The target is a CopG family ribbon-helix-helix protein from Thermoprotei.

Target sequence: MGKKRFGIAIPTELVNELDTLVKDLNMNRSRLVEQAIKEFLCEFKHYLKPHECTGVMLIFDTASSRSSDIIDEFRDIILAYTHHHIEDRCIEIIVLKGSSETIAKLHKKLLGNNCRCRFIPFHLIGHDI

Starting minibinder: NRVRVIYAEEKLSLREALRIAHEAAKRGMLPIILREGEDLVFIVIKPLPGGRYEVYVTQLKRPGQ

In silico complex, binder last:
Amino acid sequence: MGKKRFGIAIPTELVNELDTLVKDLNMNRSRLVEQAIKEFLCEFKHYLKPHECTGVMLIFDTASSRSSDIIDEFRDIILAYTHHHIEDRCIEIIVLKGSSETIAKLHKKLLGNNCRCRFIPFHLIGHDI
Amino acid sequence: NRVRVIYAEEKLSLREALRIAHEAAKRGMLPIILREGEDLVFIVIKPLPGGRYEVYVTQLKRPGQ
């Protein structure tokens, strides 16, 4: 009984791909979307409590020159950086250490500038080691 | 023998290094930036014919320098 309804507008081709997967996996569309939302939110939940954080920022398909301008603003949290360009695809890989608030600010700025990115905190990676 | 290390005398800003890293990666080089204390070091590994390498090392400017 704790479910709420809301509507969204997304590209038709994306919905077609979603519906194909729903059919192939014999799943419920609402459940698949719920799972996708859970996965996305899980990435950002660690930002809700201020703490010192170390992790990896991955930035995909950085055709935009503006990722460099954004990254430059966050010099103080960079431990390491590299860039790979393979065929038509590229990835920037940044090891970060700083406050969770500062890392979240970087993450939000990249997302807001249409940079596809993910942040993986080390405590989630090495949780059971 | 197979690796030649080249140290640049002039420092780069982080912004300049990031732009160079982008171009270097397109050209098959490996750009790396590493934190060393409060400083950042920019490294570009350039493969050469015959399994040789040149490694360029540059210190980066601190903000406001």
């Amino acid at each position: 009984m704790g479910k709420k309804r809301f509507g969204i507008a997304i590209p038709t081709e994306l919905v077609n791909e979603l519906d194909t997967l729903v059919k192939d996996l014999n799943m419920n569309r609402s459940r698949l979307v719920e799972q996708a939302i859970k996965e996305f939110l899980c990435e950002f939940k660690h930002y809700l409590k201020p703490h010192e954080c170390t992790g990896v920022m991955l930035i995909f398909d950085t055709a935009s020159s503006r990722s460099s301008d954004i990254i430059d603003e966050f010099r103080d949290i960079i431990l390491a950086y590299t860039h790979h360009h393979i065929e038509d695809r590229c990835i920037e890989i940044i090891v970060l250490k700083g406050s969770s608030e500062t890392i979240a600010k970087l993450h939000k700025k990249l997302l807001g500038n249409n940079c596809r990115c993910r942040f993986i905190p080390f405590h989630l990676i090495g949780h059971d080691i | 023998n197979r690796v030649r290390v080249i140290y640049a005398e002039e420092k780069l800003s982080l912004r300049e290094a990031l732009r160079i890293a982008h171009e270097a990666a397109k050209r098959g080089m490996l750009p790396i930036i590493l934190r060393e204390g409060e400083d950042l070091v920019f490294i570009v590994i350039k493969p050469l014919p015959g399994g040789r390498y040149e490694v360029y090392v540059t210190q980066l400017k601190r903000p406001g320098q």

Nothing here is measured in a lab: every structure and every effect is computed.

The first mutant is R35I, in binder strand 2. R35 pairs its backbone with target L79, packs against that residue, and hydrogen-bonds to the backbone of target R75 and I78. In the R35I variant, predicted recognition of the target is far poorer. No reliable bound structure emerges. Isoleucine can still pair as a strand but has no side-chain donors, so the arginine's hydrogen bonds probably matter, despite the like charge of target R75 nearby.

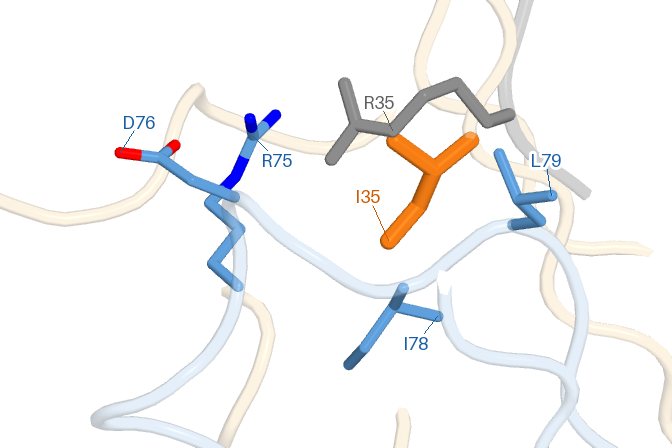
R35I overlaid on the earlier pose near target R75, D76, I78 and L79, with the old side chain gray, the new one orange and target residues blue. Throughout, dashed lines are the polar contacts of just the one model drawn; the discussion ignores those that don't recur across predictions.

P31L changes a strand 2 proline that rests against target H83 and makes a backbone hydrogen bond to target T82. The model marks it as probably a far worse binder and cannot place it with confidence. The compact, rigid ring may set a backbone shape that suits the target's strand.

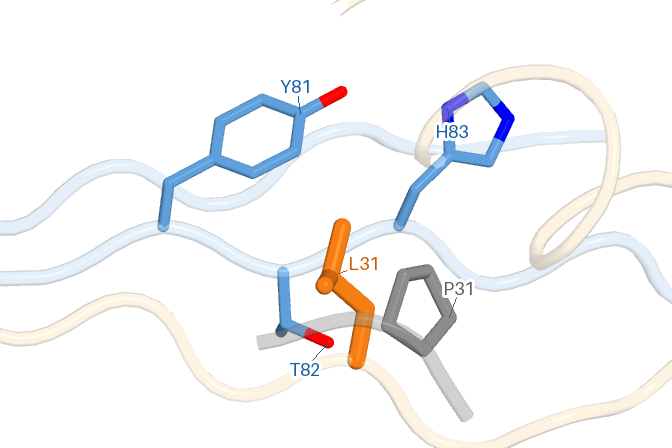
P31L overlaid on the earlier pose, with target Y81, T82 and H83.

L18A shortens a helix 1 leucine that sits against target S68, I71 and Y81. With L18A in place, the binder is expected to bind worse. Its position on the target becomes uncertain, likely because a methyl group cannot fill this largely hydrophobic patch.

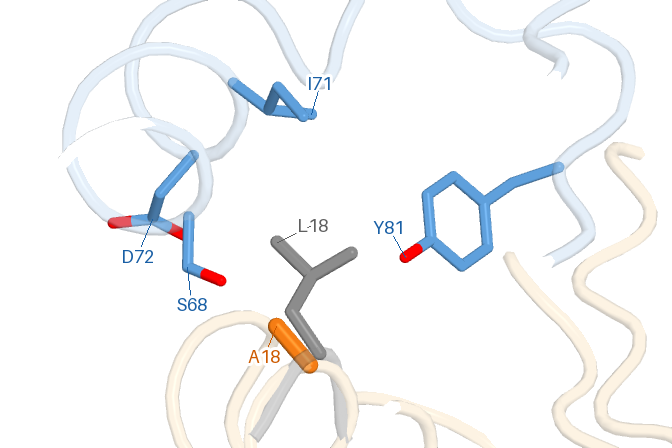
L18A overlaid on the earlier pose, with target S68, I71, D72 and Y81.

A21V+R35L+L40H alters three binder sites. A21 in helix 1 grazes target Y81 and H83, R35 bonds to the target backbone at R75, I78 and L79, and L40 in strand 3 leans on target R75. Modelled recognition is poorer, with no dependable pose. Losing the arginine could be enough, as R35I suggests, but the three effects cannot be separated.

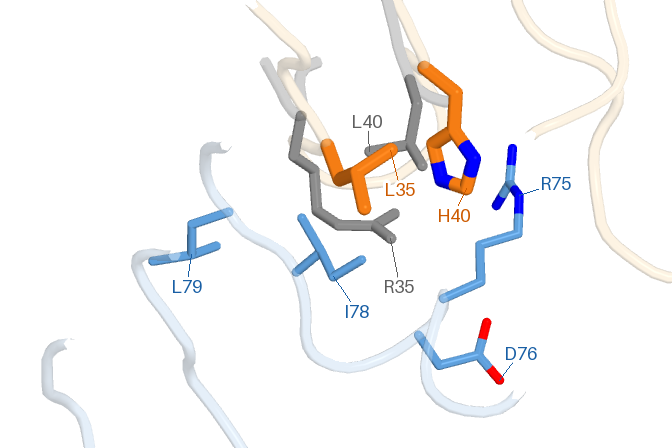
R35L and L40H overlaid on the earlier pose, with target R75, D76, I78 and L79.

L30N replaces a strand 2 leucine that only brushes target T82 and H84. The prediction is a better binder, and L30N enters the baseline. N30 keeps just a faint contact with target H84. A small polar side chain may suit the edge of the interface, though the contacts do not explain the gain.

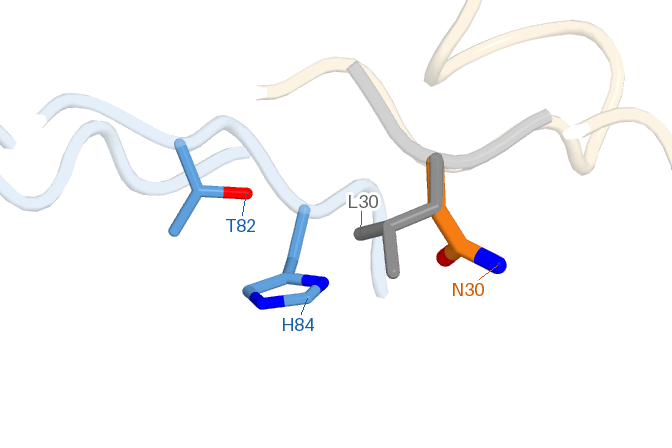
L30N, with target T82 and H84.

D39V sits in strand 3, where the aspartate is only marginally in contact with target R75. With valine here, computed binding is far worse. V39 has no consistent target contact, and neighboring binder E38 loses its backbone hydrogen bond to target R75. The aspartate may hold the adjoining loop in shape, or offer a helpful negative charge near that arginine.

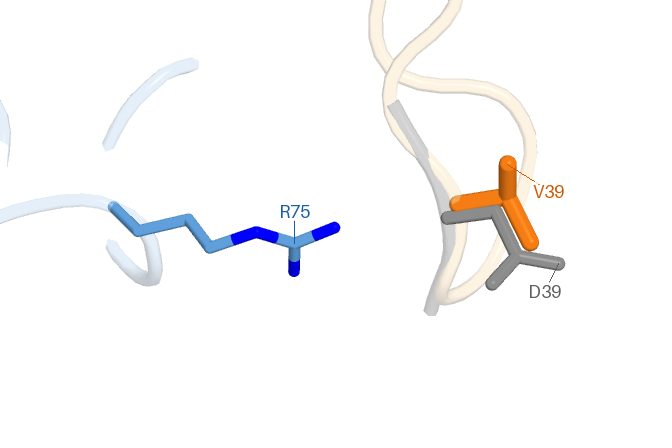
D39V, with target R75.

A25S adds a hydroxyl to a helix 1 alanine lying against target H83 and H84. In this variant, predicted recognition is better, and A25S joins L30N in the baseline. S25 touches the same two histidines and shows no new bond. A small polar group plausibly suits their rings, but that is an inference.

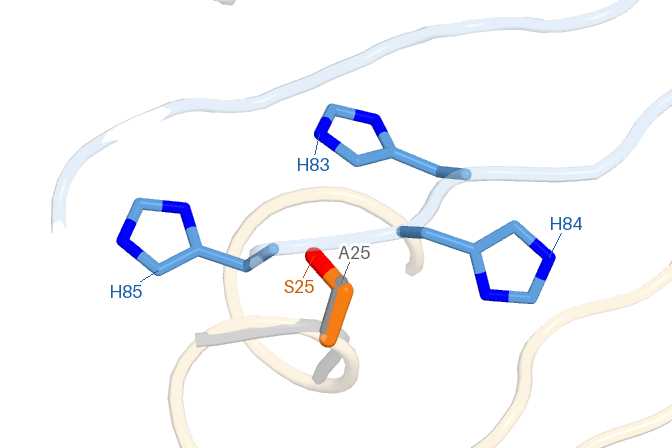
A25S, with target H83, H84 and H85.

L14I swaps in an isomer of the helix 1 leucine that lies against target D72 and R75. It is scored as probably a far worse binder, and the model finds no convincing placement. Isoleucine branches closer to the backbone, so the site may need leucine's shape as well as its hydrophobicity.

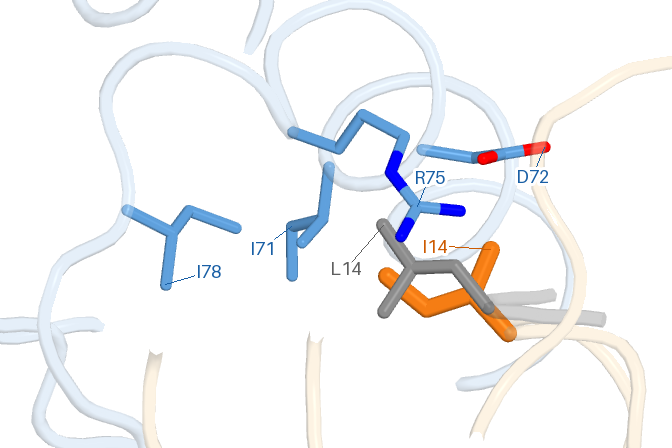
L14I, with target I71, D72, R75 and I78.

N1M+M29Y+K61P changes three loop residues. N1 and M29 have no lasting target contact, while K61 makes a backbone hydrogen bond to target R75. With all three in place, the binder is expected to bind better, and they are carried into the baseline. M1 and Y29 still make no regular contact, and P61 only skims target R75. Binder L60 now makes a backbone hydrogen bond to that arginine, R62 comes close to it, and P63 no longer rests on it. Binder S25 also gains a hydrogen bond to target H83. Proline may reshape the loop, but no single mutation can be credited.

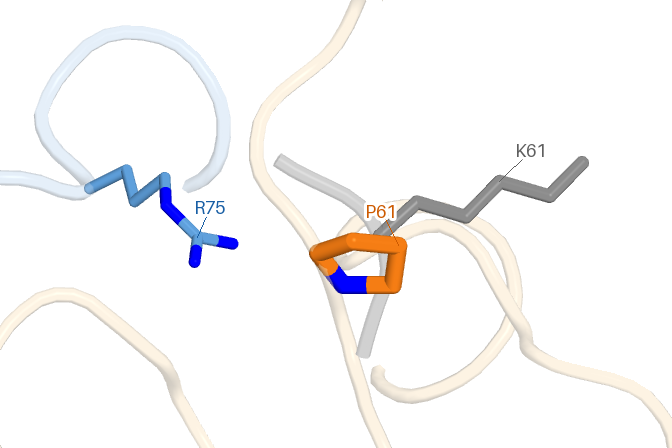
K61P, with target R75.

H22D puts an acid in helix 1, where the histidine contacts target S64 and H83. Predicted recognition is intact, and the baseline stays as it is. D22 keeps both contacts and adds hydrogen bonds to target H83 and H85. However, binder S25 loses its bond to target H83, and binder R15 loses its backbone bond and packing with target D72. The gains and losses may cancel.

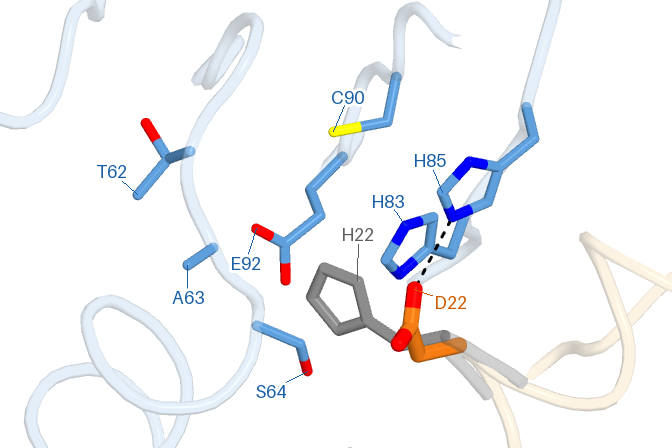
H22D, with target T62, A63, S64, H83, H85, C90 and E92.

E38D shortens a loop glutamate whose backbone hydrogen-bonds to target R75. The model calls it probably a neutral change, and it is not adopted. D38 makes the same bond and carries the same charge, so side-chain length seems to matter little.

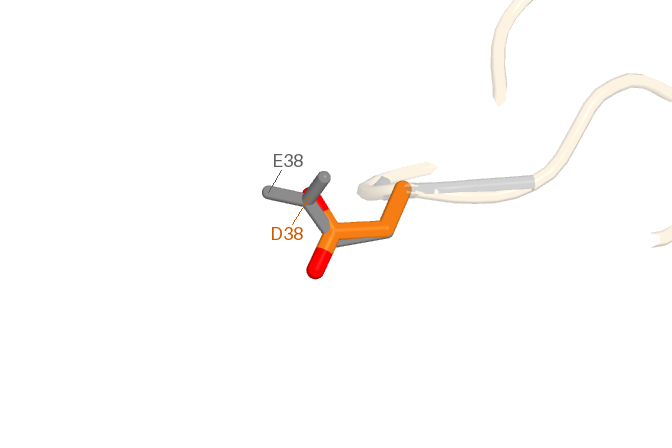
E38D, with no target residue near enough to be drawn.

H22R places a long, positive side chain where the histidine meets target S64 and H83. With R22, computed binding is about the same, so the baseline keeps H22. The arginine stays against target H83, forms a salt bridge with target E92, and hydrogen-bonds to target T62 and the backbone of T62 and S64. Binder S25 again loses its bond to target H83. The site tolerates either charge, perhaps because new polar bonds here largely replace bonds to water.

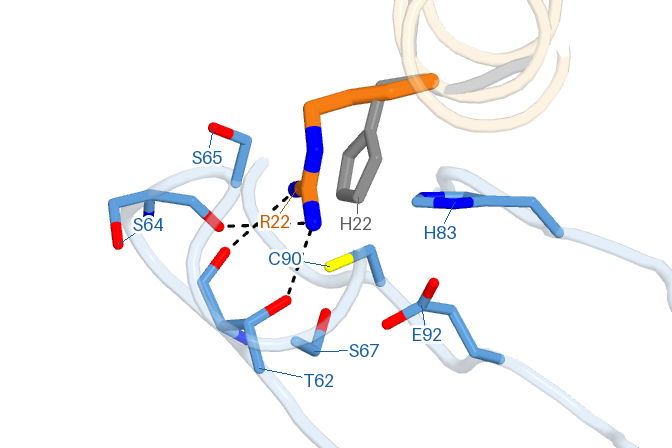
H22R, with target T62, S64, S65, S67, H83, C90 and E92.

A21L enlarges the helix 1 alanine that lightly touches target Y81 and H83. In the A21L variant, modelled recognition is far poorer. L21 packs against both rings, binder H22 gains a hydrogen bond to target H83, and binder I32 meets target T82. Meanwhile H22 leaves target S64, and binder S25 leaves target H84 and shifts its hydrogen bond to the backbone of target H83. The extra bulk probably pushes the helix out of its preferred seat, outweighing the added contacts.

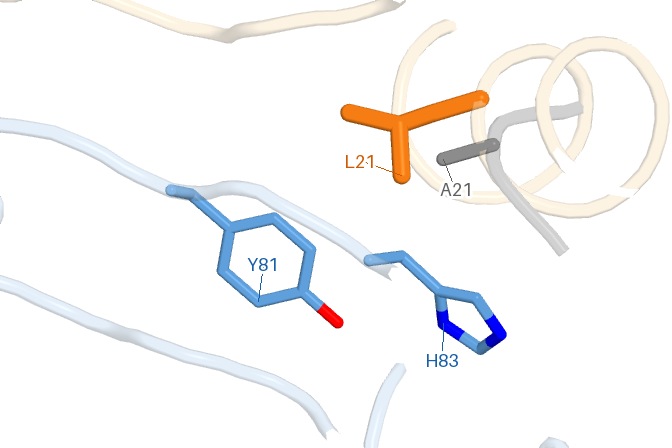
A21L, with target Y81 and H83.

L14I is now made on the baseline that includes the loop mutations, where L14 still rests on target D72 and R75. The prediction is again a far worse binder. This time a pose is available: I14 touches both residues, and binder P61 gains a backbone bond to target R75. But binder R15 loses its backbone bond and packing with target D72, and binder L34 comes away from target A80. The different branching seems to disturb the surrounding fit.

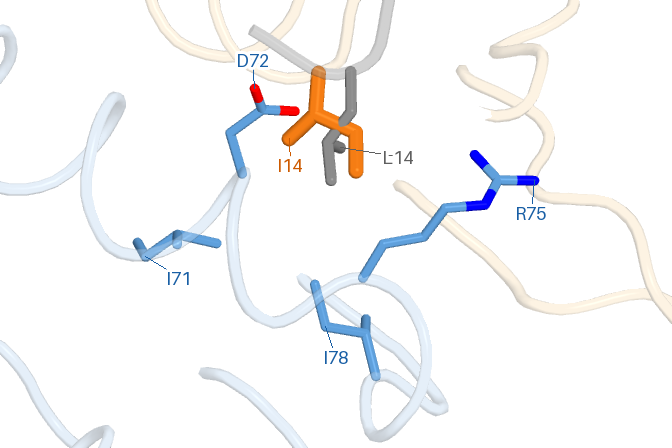
L14I, with target I71, D72, R75 and I78.

V5I+K11E+H22D combines changes at V5 in strand 1 and K11 in a loop, neither in regular contact with the target, with the swap at H22, which touches target S64 and H83. With these in place, the binder is expected to bind about the same, and none is kept. I5 and E11 find no stable partners. D22 again adds hydrogen bonds to target H83 and H85, while binder R15 stops packing on target D72 and binder S25 loses its bond to target H83. This resembles H22D alone, suggesting that the other two mutations do little.

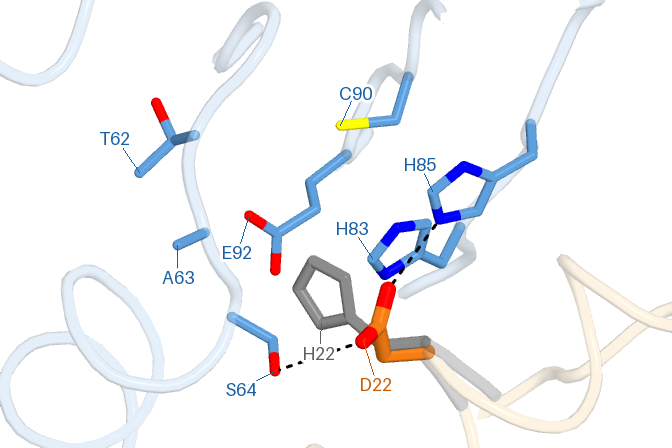
H22D within the triple mutant, with target T62, A63, S64, H83, H85, C90 and E92.

R35I is repeated on the present baseline, where R35 still pairs with target L79 and bonds to the backbone of target R75 and I78. Predicted recognition is far poorer, and no trustworthy complex forms. The gains made elsewhere apparently cannot replace the arginine.

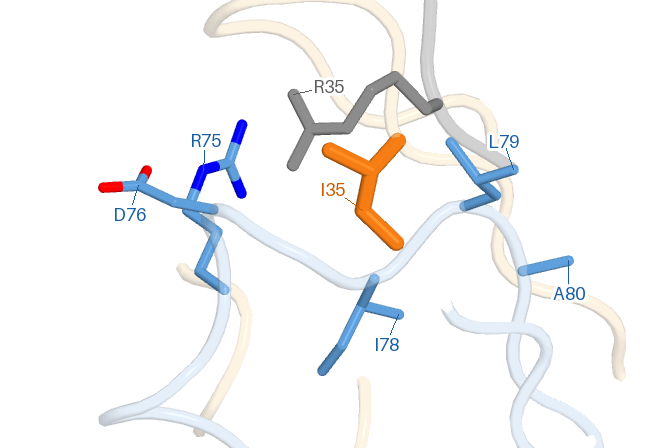
R35I, with target R75, D76, I78, L79 and A80.

R35Y offers an aromatic ring and a hydroxyl in place of the arginine that reaches target R75, I78 and L79. The model marks it as probably a far worse binder and leaves its docking unresolved. A rigid ring with one donor likely cannot match arginine's flexible reach and multiple donors.

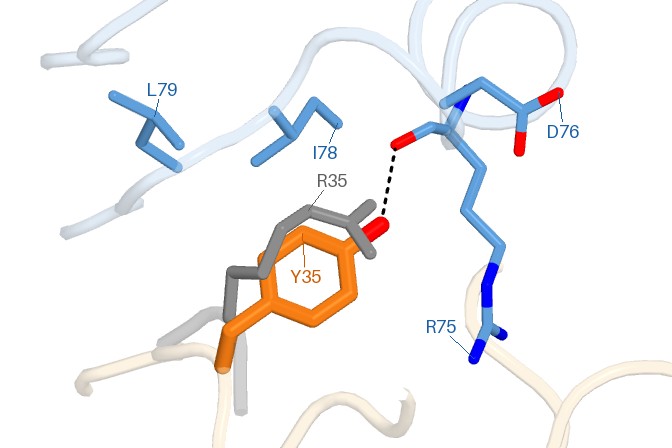
R35Y, with target R75, D76, I78 and L79.

L14A trims the leucine lying against target D72 and R75 to a methyl group. With alanine here, computed binding is far worse, and no clear pose results. Taken with L14I, this suggests that the site needs both leucine's volume and its shape.

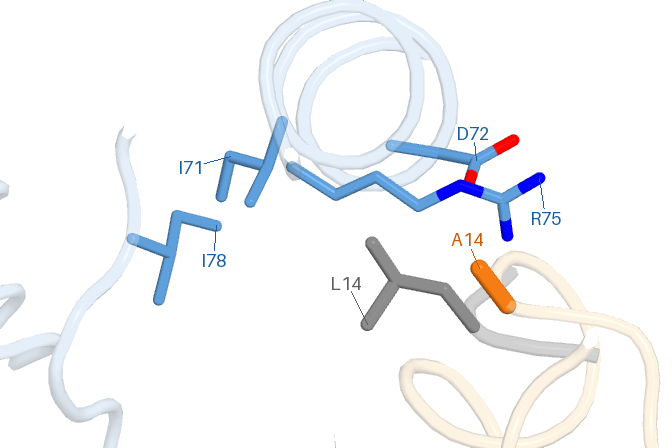
L14A, with target I71, D72, R75 and I78.

P31K brings a flexible, charged side chain to the proline that contacts target H83 and bonds through its backbone to target T82. In this variant, modelled recognition is far poorer, and the binder has no well-defined position. Since leucine also fares badly, losing the proline ring is a likelier cause than the charge.

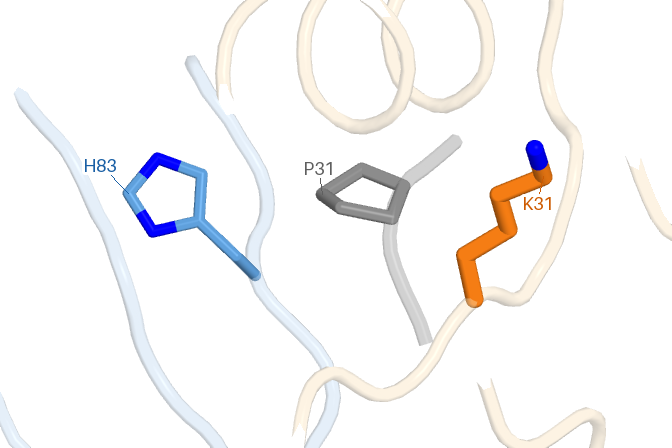
P31K, with target H83.

The best design overall is the baseline carrying N1M+A25S+M29Y+L30N+K61P. It is predicted to bind far better than the starting design, with a confidently modelled interface.

Final minibinder: MRVRVIYAEEKLSLREALRIAHEASKRGYNPIILREGEDLVFIVIKPLPGGRYEVYVTQLPRPGQ

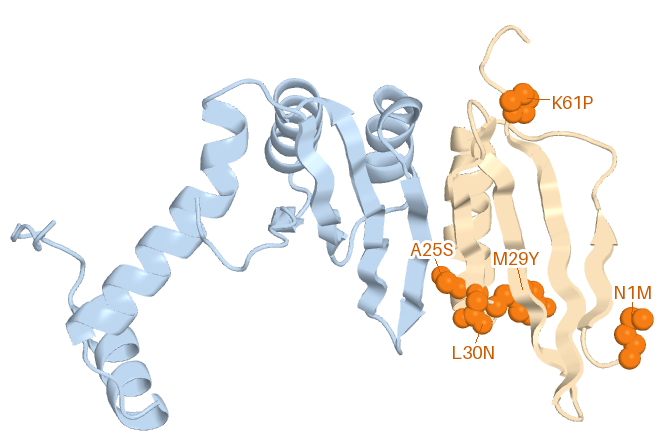
The whole final complex, with the target pale blue, the binder pale orange and the side chains that differ from the start as orange spheres.

The predictions favor a binder that lays strand 2 along target L79 to T82, with backbone bonds from binder P31, I33 and R35. Position 31 prefers proline, and position 35 prefers an arginine that can reach the backbone of target R75 and I78. In helix 1, the model favors leucine at 14 against target D72 and R75, and leucine at 18 against target S68, I71 and Y81. Binder R15 forms salt bridges with target D69 and D72, and binder R62 forms one with target D76, though neither is tested by mutation.

Near target H83 and H84, small side chains are favored: alanine at binder position 21, serine at 25 and asparagine at 30. Around target R75, the predictions support keeping binder D39 and the loop containing P61, whose benefit is seen only together with M1 and Y29. Position 22 accepts histidine, aspartate or arginine, and 38 accepts either acid. The changes to avoid, by prediction, are replacing P31 or R35, shrinking L14 or L18, isoleucine at 14, added bulk at 21 and valine at 39.